Target, plasmid stabilization system protein ParE from Flavobacteriaceae: MGNKIKPVELTTRATNDLGKFKEFYYKSYGAEKTEEIIDIIFDRLELLESPNVDLMKMGSIDEEFSHLKREYRKLVELHCKITYRVGKSKIYVVRIFDTRQDPIKNR

Starting nanobody (114 residues, numbered sequentially rather than by an antibody scheme): QVQLVESGGGLVQVGGSLRLSCVVSGSGVDLKSSGWYRQAPGKRREMVADIVGEDGIYYAGSVKGRFTISRDNAKKTSYLQMNNVKPEDTGVYYCRLLLARRYWGQGTQVTVSS

A model of the two together, with the target as the first chain:
Amino acid sequence: MGNKIKPVELTTRATNDLGKFKEFYYKSYGAEKTEEIIDIIFDRLELLESPNVDLMKMGSIDEEFSHLKREYRKLVELHCKITYRVGKSKIYVVRIFDTRQDPIKNR
Amino acid sequence: QVQLVESGGGLVQVGGSLRLSCVVSGSGVDLKSSGWYRQAPGKRREMVADIVGEDGIYYAGSVKGRFTISRDNAKKTSYLQMNNVKPEDTGVYYCRLLLARRYWGQGTQVTVSS
Repeated sequence: MGNKIKPVELTTRATNDLGKFKEFYYKSYGAEKTEEIIDIIFDRLELLESPNVDLMKMGSIDEEFSHLKREYRKLVELHCKITYRVGKSKIYVVRIFDTRQDPIKNR
Repeated sequence: QVQLVESGGGLVQVGGSLRLSCVVSGSGVDLKSSGWYRQAPGKRREMVADIVGEDGIYYAGSVKGRFTISRDNAKKTSYLQMNNVKPEDTGVYYCRLLLARRYWGQGTQVTVSS
């Protein structure tokens, strides 16, 4: 009864982050490895859409976004931090950031 | 419910062209990120072309310069223009939404002949 799946939606900023992420990884690791990494990231994101997933247990509070009014959460997979918020009808991914880069760029 | 319907495949001669279409339907559908994949008999499915965000367009090395991916967000349709096709392009072609990776259509068969 309250287990409706909330689709995950990437914001424009997160989509651009992903593009930069793929471009960097294609350059560093080649196409095959990069696609494997992207598959792992999106498998993780698809878990957010699972009807059996407890969204309060998924991820943790993203303290780098604590200055904002809404609660932002994060998932870390490999070296990729994914910042998201749970909206009323959707889950919004707002940033996708390689944790080995300067954290101030993840703002 | 997301649905993906690929079309436009068929028999094409080496050096020829084909245009594949993928119509996406369902509530809450978002085409911000979509891609084309292919699978040859006995091989793993591989990425062919990918749109990620506004300006991120990526191609497999084997198709770069020959294939062009595009989208029409108003029609919820992704396109793959295949030019100068080669025998190794033979396979079943699938479109995929980046966030709905579990939803595969039946695909559309492309067969390249001499």

The site was a largely helical face of ParE. In the starting model, the nanobody's CDR2 lay against target L18, G19, K22, E23 and Y26, while CDR3 covered target L10, L18 and F42 and paired with D39. Framework R44 formed a salt bridge with target E32. All structures and effects of sequence changes were computed, not measured. Each mutant was built on the best design so far, the baseline, and compared with it.

Y58N replaced a CDR2 tyrosine that hydrogen-bonded to the backbone of target G19 and rested against E23 and Y26. The variant was predicted to bind more strongly and became the baseline. N58 kept only the contact with Y26, while binder E54 gained a backbone hydrogen bond to target N16. The loop may have settled differently, but the contacts did not clearly explain the gain.

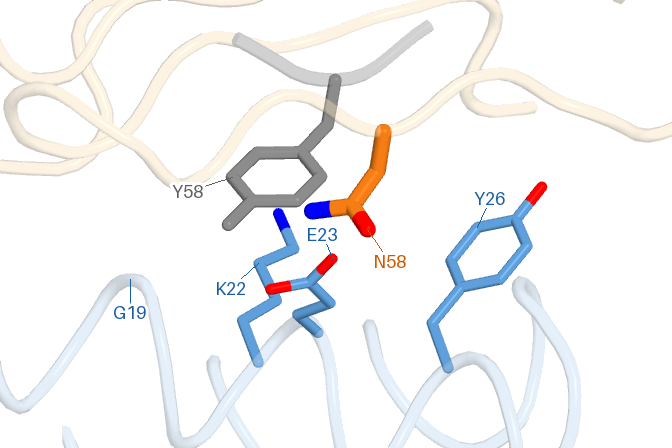
Y58N near target G19, K22, E23 and Y26, with the old side chain gray, the new one orange and target residues blue. Here and below, any dashes link polar atoms that lie close in one sampled model; the text follows the consensus of the predictions, so the two can differ.

V52T/R101N altered a CDR2 valine touching target L18 and G19, and a CDR3 arginine that paired with D39 and leaned on F42. The prediction was a large reduction in binding. No reliable pose emerged. A hydroxyl on a nonpolar patch or the loss of a charge pair could have been responsible, but the substitutions were not separated.

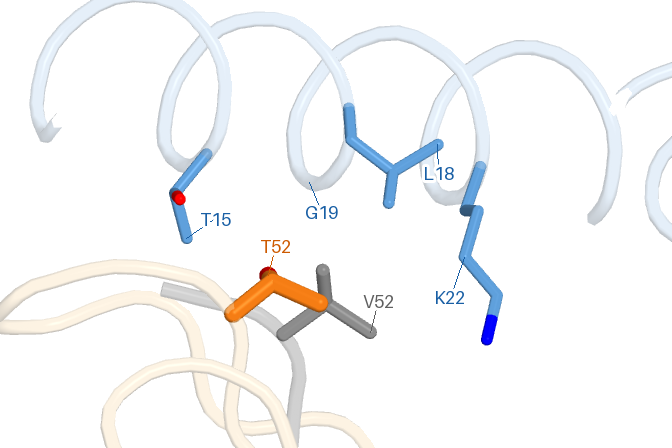
V52T beside target T15, L18, G19 and K22.

G56Y/L98V changed a CDR2 glycine that grazed target G19 and a CDR3 leucine lying against F42. Grafting the pair onto the baseline improved its modelled grip, and both were carried forward. Y56 spread across target G19, K20 and E23, while V98 only brushed L18, K22 and F42. The ring plausibly covered helix surface left open by glycine, although neither substitution could be credited alone.

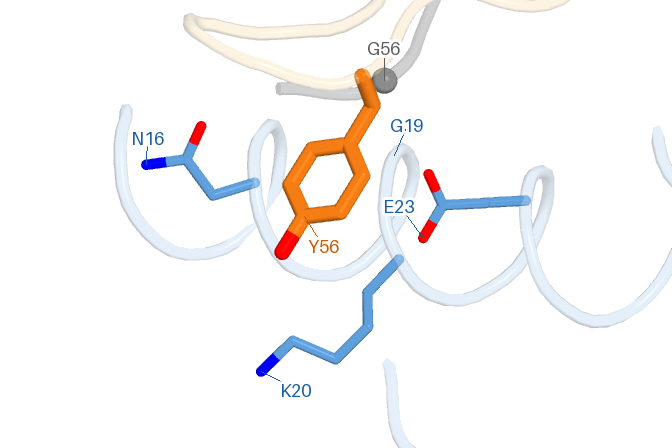
G56Y beside target N16, G19, K20 and E23.

Y56N/R102N replaced that tyrosine and a CDR3 arginine that formed salt bridges with target E46 and E49. This mutant was expected to bind less strongly and was dropped. N56 still met G19 and K20 but not E23, and N102 made no lasting contact. Losing a positive charge beside acidic residues was a plausible cause, though the change at 56 may have contributed.

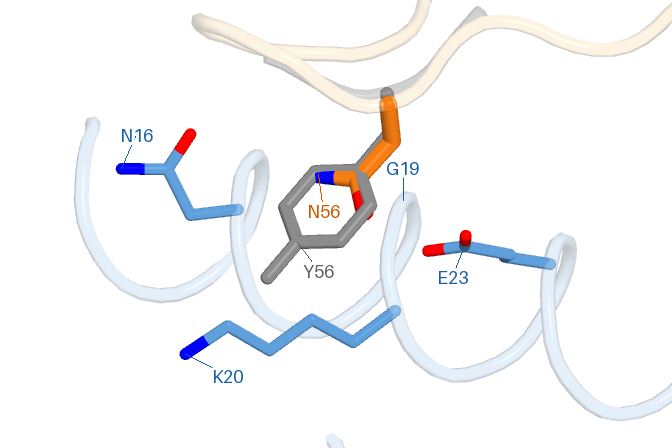
Y56N beside target N16, G19, K20 and E23.

S33Y enlarged a CDR1 serine that scarcely reached target T15. The prediction was enhanced binding, and the mutant became the baseline. Y33 lay against target L18 and F42 and hydrogen-bonded to K22, suggesting that tyrosine suited a hydrophobic patch with a polar rim. Binder K32 and A100 gained contacts with target T12 and V8, respectively. Binder R101 left target E35, I38 and the like-charged K22 to pair with E49.

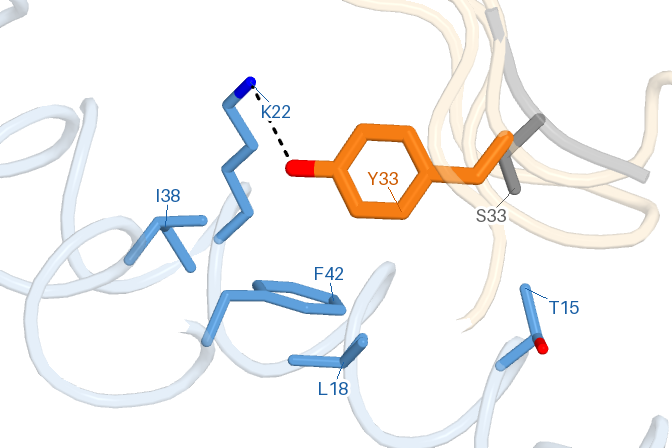
S33Y among target T15, L18, K22, I38 and F42.

R102K exchanged an arginine that now formed salt bridges with target D39, D43 and E46, hydrogen-bonded to the D39 backbone and rested on F42. Introducing it loosened the baseline's predicted grip, so arginine stayed. K102 retained only the salt bridge to D39, and binder R96 lost its own to that residue. Charge alone seemed insufficient, probably because arginine's broad guanidinium group can engage several partners at once.

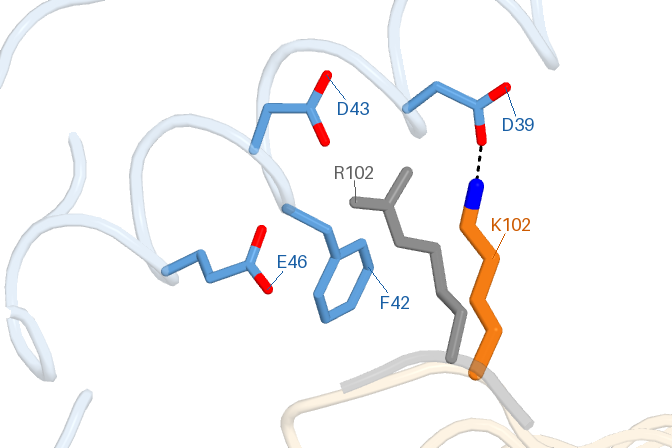
R102K beside target D39, F42, D43 and E46.

D50N neutralized a CDR2 aspartate that paired with target K22 but also sat near the like-charged E35. The variant was predicted to bind far less strongly and was rejected. It could not be placed reliably on the target. Since asparagine is nearly the same size, the attraction to K22 apparently outweighed any repulsion from E35.

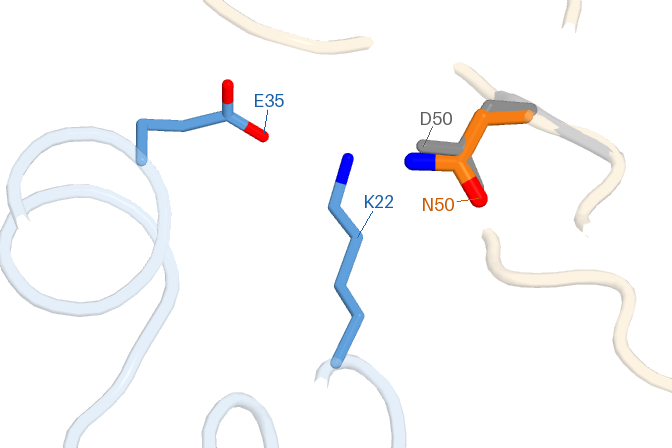
D50N, overlaid on the baseline pose, near target K22 and E35.

G28S added a side chain at a CDR1 position with no lasting target contact. Predicted binding was essentially unchanged, and the substitution was not kept. S28 also stayed clear of the target, consistent with a position outside the interface.

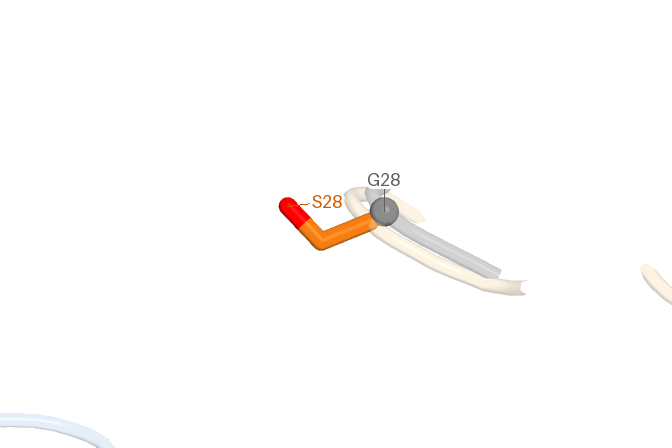
G28S, with no target residue close enough to draw.

D55R reversed the charge of a CDR2 residue that did not engage the target. Adding it left the baseline's modelled grip about the same, and it was not retained. R55 found no partner, which probably made its charge unimportant. Neighboring E54 gained contact with target T12 and a hydrogen bond to N16, without evident benefit.

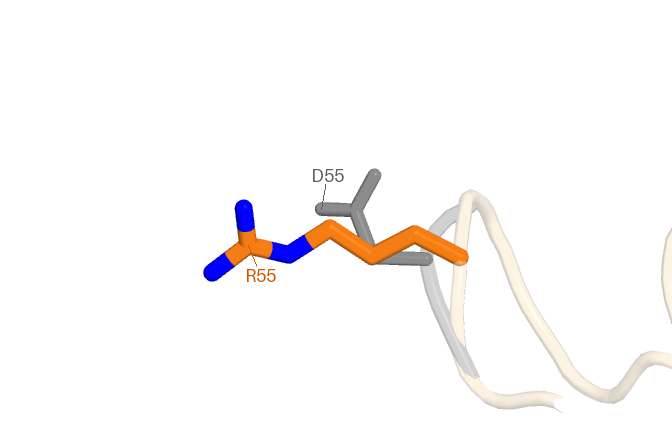
D55R, with no target residue within drawing range.

A100L lengthened a CDR3 alanine touching target V8. The variant was expected to bind about as strongly, so alanine remained. L100 additionally reached target L45, E46 and E49. Any hydrophobic gain may have been offset by covering acidic side chains that prefer water or polar partners.

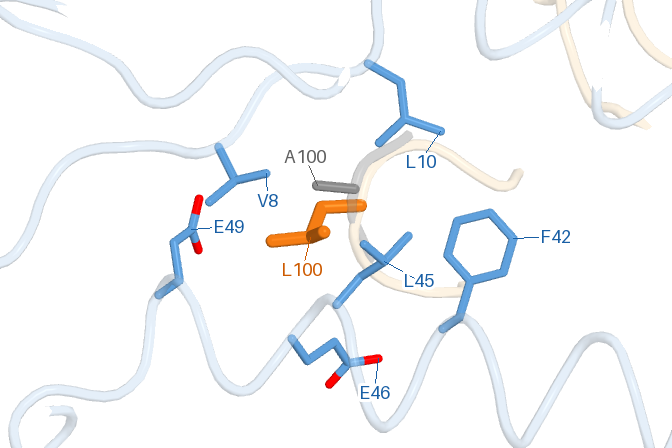
A100L among target V8, L10, F42, L45, E46 and E49.

S34I placed a branched hydrophobic residue at a CDR1 position lacking steady target contact. The prediction was a large loss of binding, and the mutant was discarded. I34 did not engage the target either. Elsewhere, binder K32 traded its hydrogen bond with target T12 for one to the L10 backbone, and binder L99 met target L10 and L45. The E54 backbone bond to target N16 and the R96 salt bridge to target E35 disappeared. The added bulk may have displaced the surrounding loops.

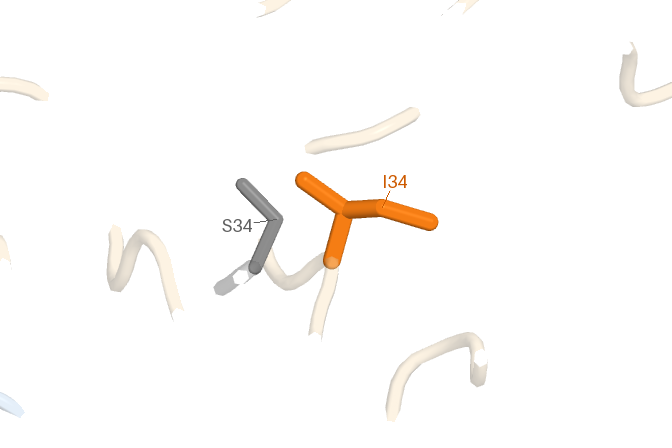
S34I, with no target residue near enough to show.

D55R/N58F combined the earlier charge reversal with replacement of an asparagine that only skimmed target K22 and E23. Grafting both onto the baseline left its predicted grip largely unchanged, and neither was kept. R55 again had no partner, while F58 lay against target K22, E23 and Y26. Binder Y33 reached target T15 and E54 gained contacts with T12 and N16, but the binder's K32, Y33 and R96 lost polar bonds to T12, K22 and E35, respectively. Gains and losses may have cancelled.

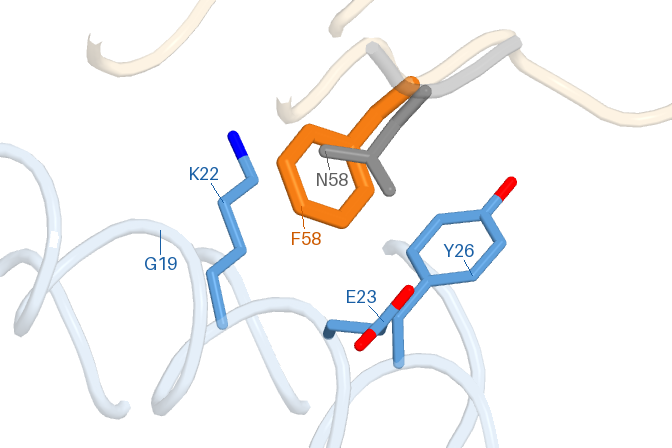
N58F beside target G19, K22, E23 and Y26.

E54D shortened a CDR2 glutamate that touched target N16 and hydrogen-bonded to it through the backbone. The variant was predicted to bind about as strongly and was set aside. D54 preserved both interactions and added a hydrogen bond to N16. The backbone contact may have mattered more than side-chain length.

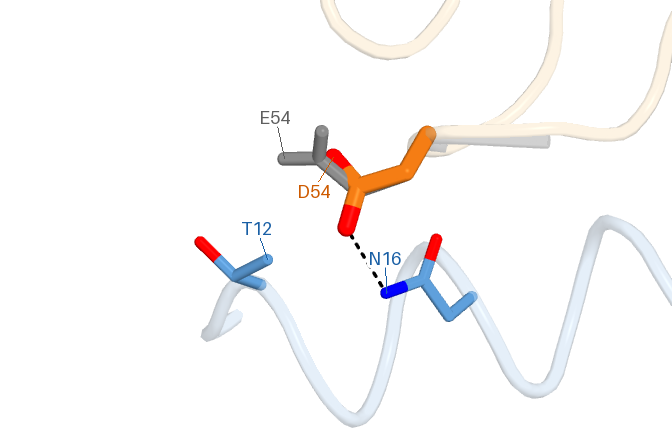
E54D near target T12 and N16.

Y56V shrank the tyrosine covering target G19, K20 and E23. The computed effect on binding was negligible, and tyrosine stayed. V56 kept G19 and E23 but lost K20, while binder E54 gained contacts with target T12 and N16. A modest nonpolar side chain thus appeared sufficient here.

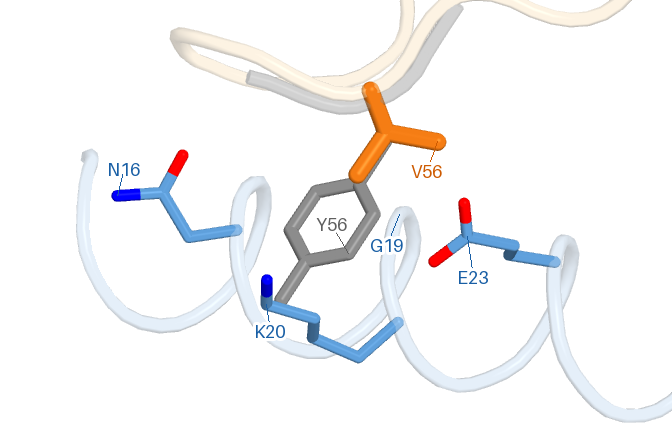
Y56V beside target N16, G19, K20 and E23.

Y59W/R101I changed a CDR2 tyrosine without steady target contact and the arginine that lay against target E46 and paired with E49. Together they greatly loosened the baseline's predicted grip and were rejected. The mutant had no dependable pose. Replacing a positive charge with a hydrophobic group beside glutamates was a likely cause, but disruption by the bulkier tryptophan could not be excluded.

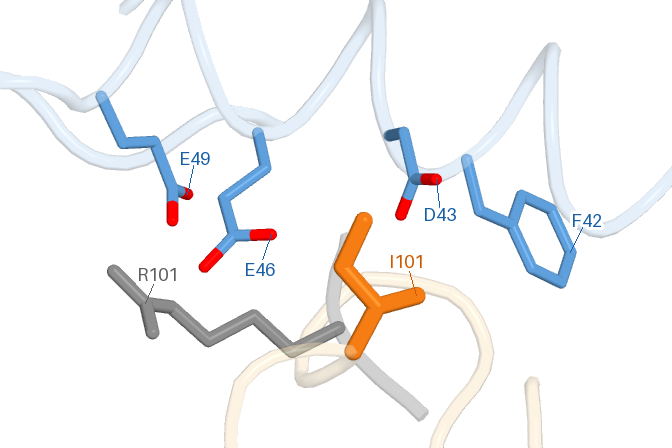
R101I near target F42, D43, E46 and E49.

Y59F/A100L removed that tyrosine's hydroxyl and again extended the alanine touching target V8. This variant was expected to bind about as strongly and was not adopted. F59 formed a backbone hydrogen bond with target Y26, L100 again reached L45, E46 and E49, and binder R102 lost contact with target F42. As with A100L alone, a wider footprint brought no evident advantage.

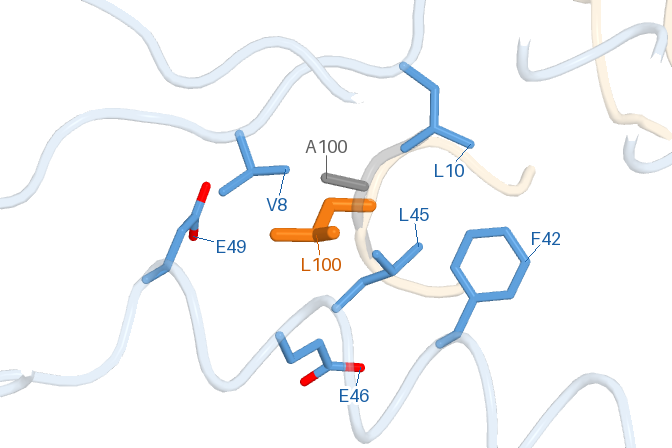
A100L, within the double mutant, among target V8, L10, F42, L45, E46 and E49.

The best design carried S33Y/G56Y/Y58N/L98V. It was predicted to bind far better than the starting nanobody, although its modelled interface was only moderately confident.

Final sequence: QVQLVESGGGLVQVGGSLRLSCVVSGSGVDLKYSGWYRQAPGKRREMVADIVGEDYINYAGSVKGRFTISRDNAKKTSYLQMNNVKPEDTGVYYCRLVLARRYWGQGTQVTVSS

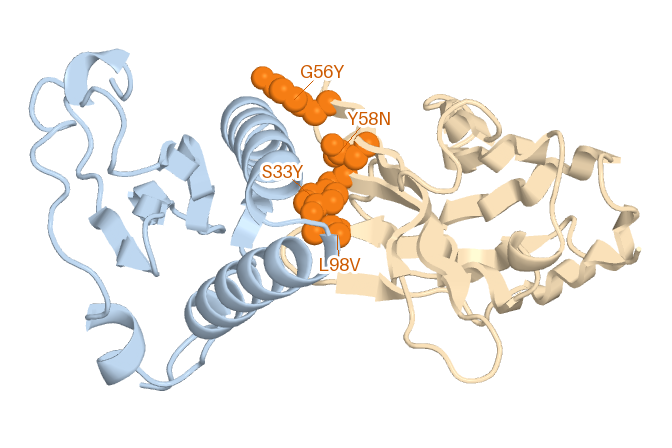
The final complex, with the target pale blue, the binder pale orange and side chains that differ from the start as orange spheres.

Overall, the predictions favored a hydrophobic center flanked by complementary charges. At the center, tyrosine at binder position 33 covered target L18 and F42 while bonding to K22, supported by nonpolar V52 and V98. Target K22 called for a negative charge at binder 50. The acidic stretch from target E35 to E49 was met by the binder's R96, R101 and R102, with arginine preferred to lysine at 102; the case for R101 and V52 rested on double mutants. Tyrosine or valine served at binder 56, over target G19 and E23, and asparagine was sufficient at 58. The predictions argued against neutralizing D50, replacing the CDR3 arginines at 101 and 102, or putting a bulky residue such as isoleucine at 34, and offered no gain from the substitutions tried at 28, 54, 55 and 100.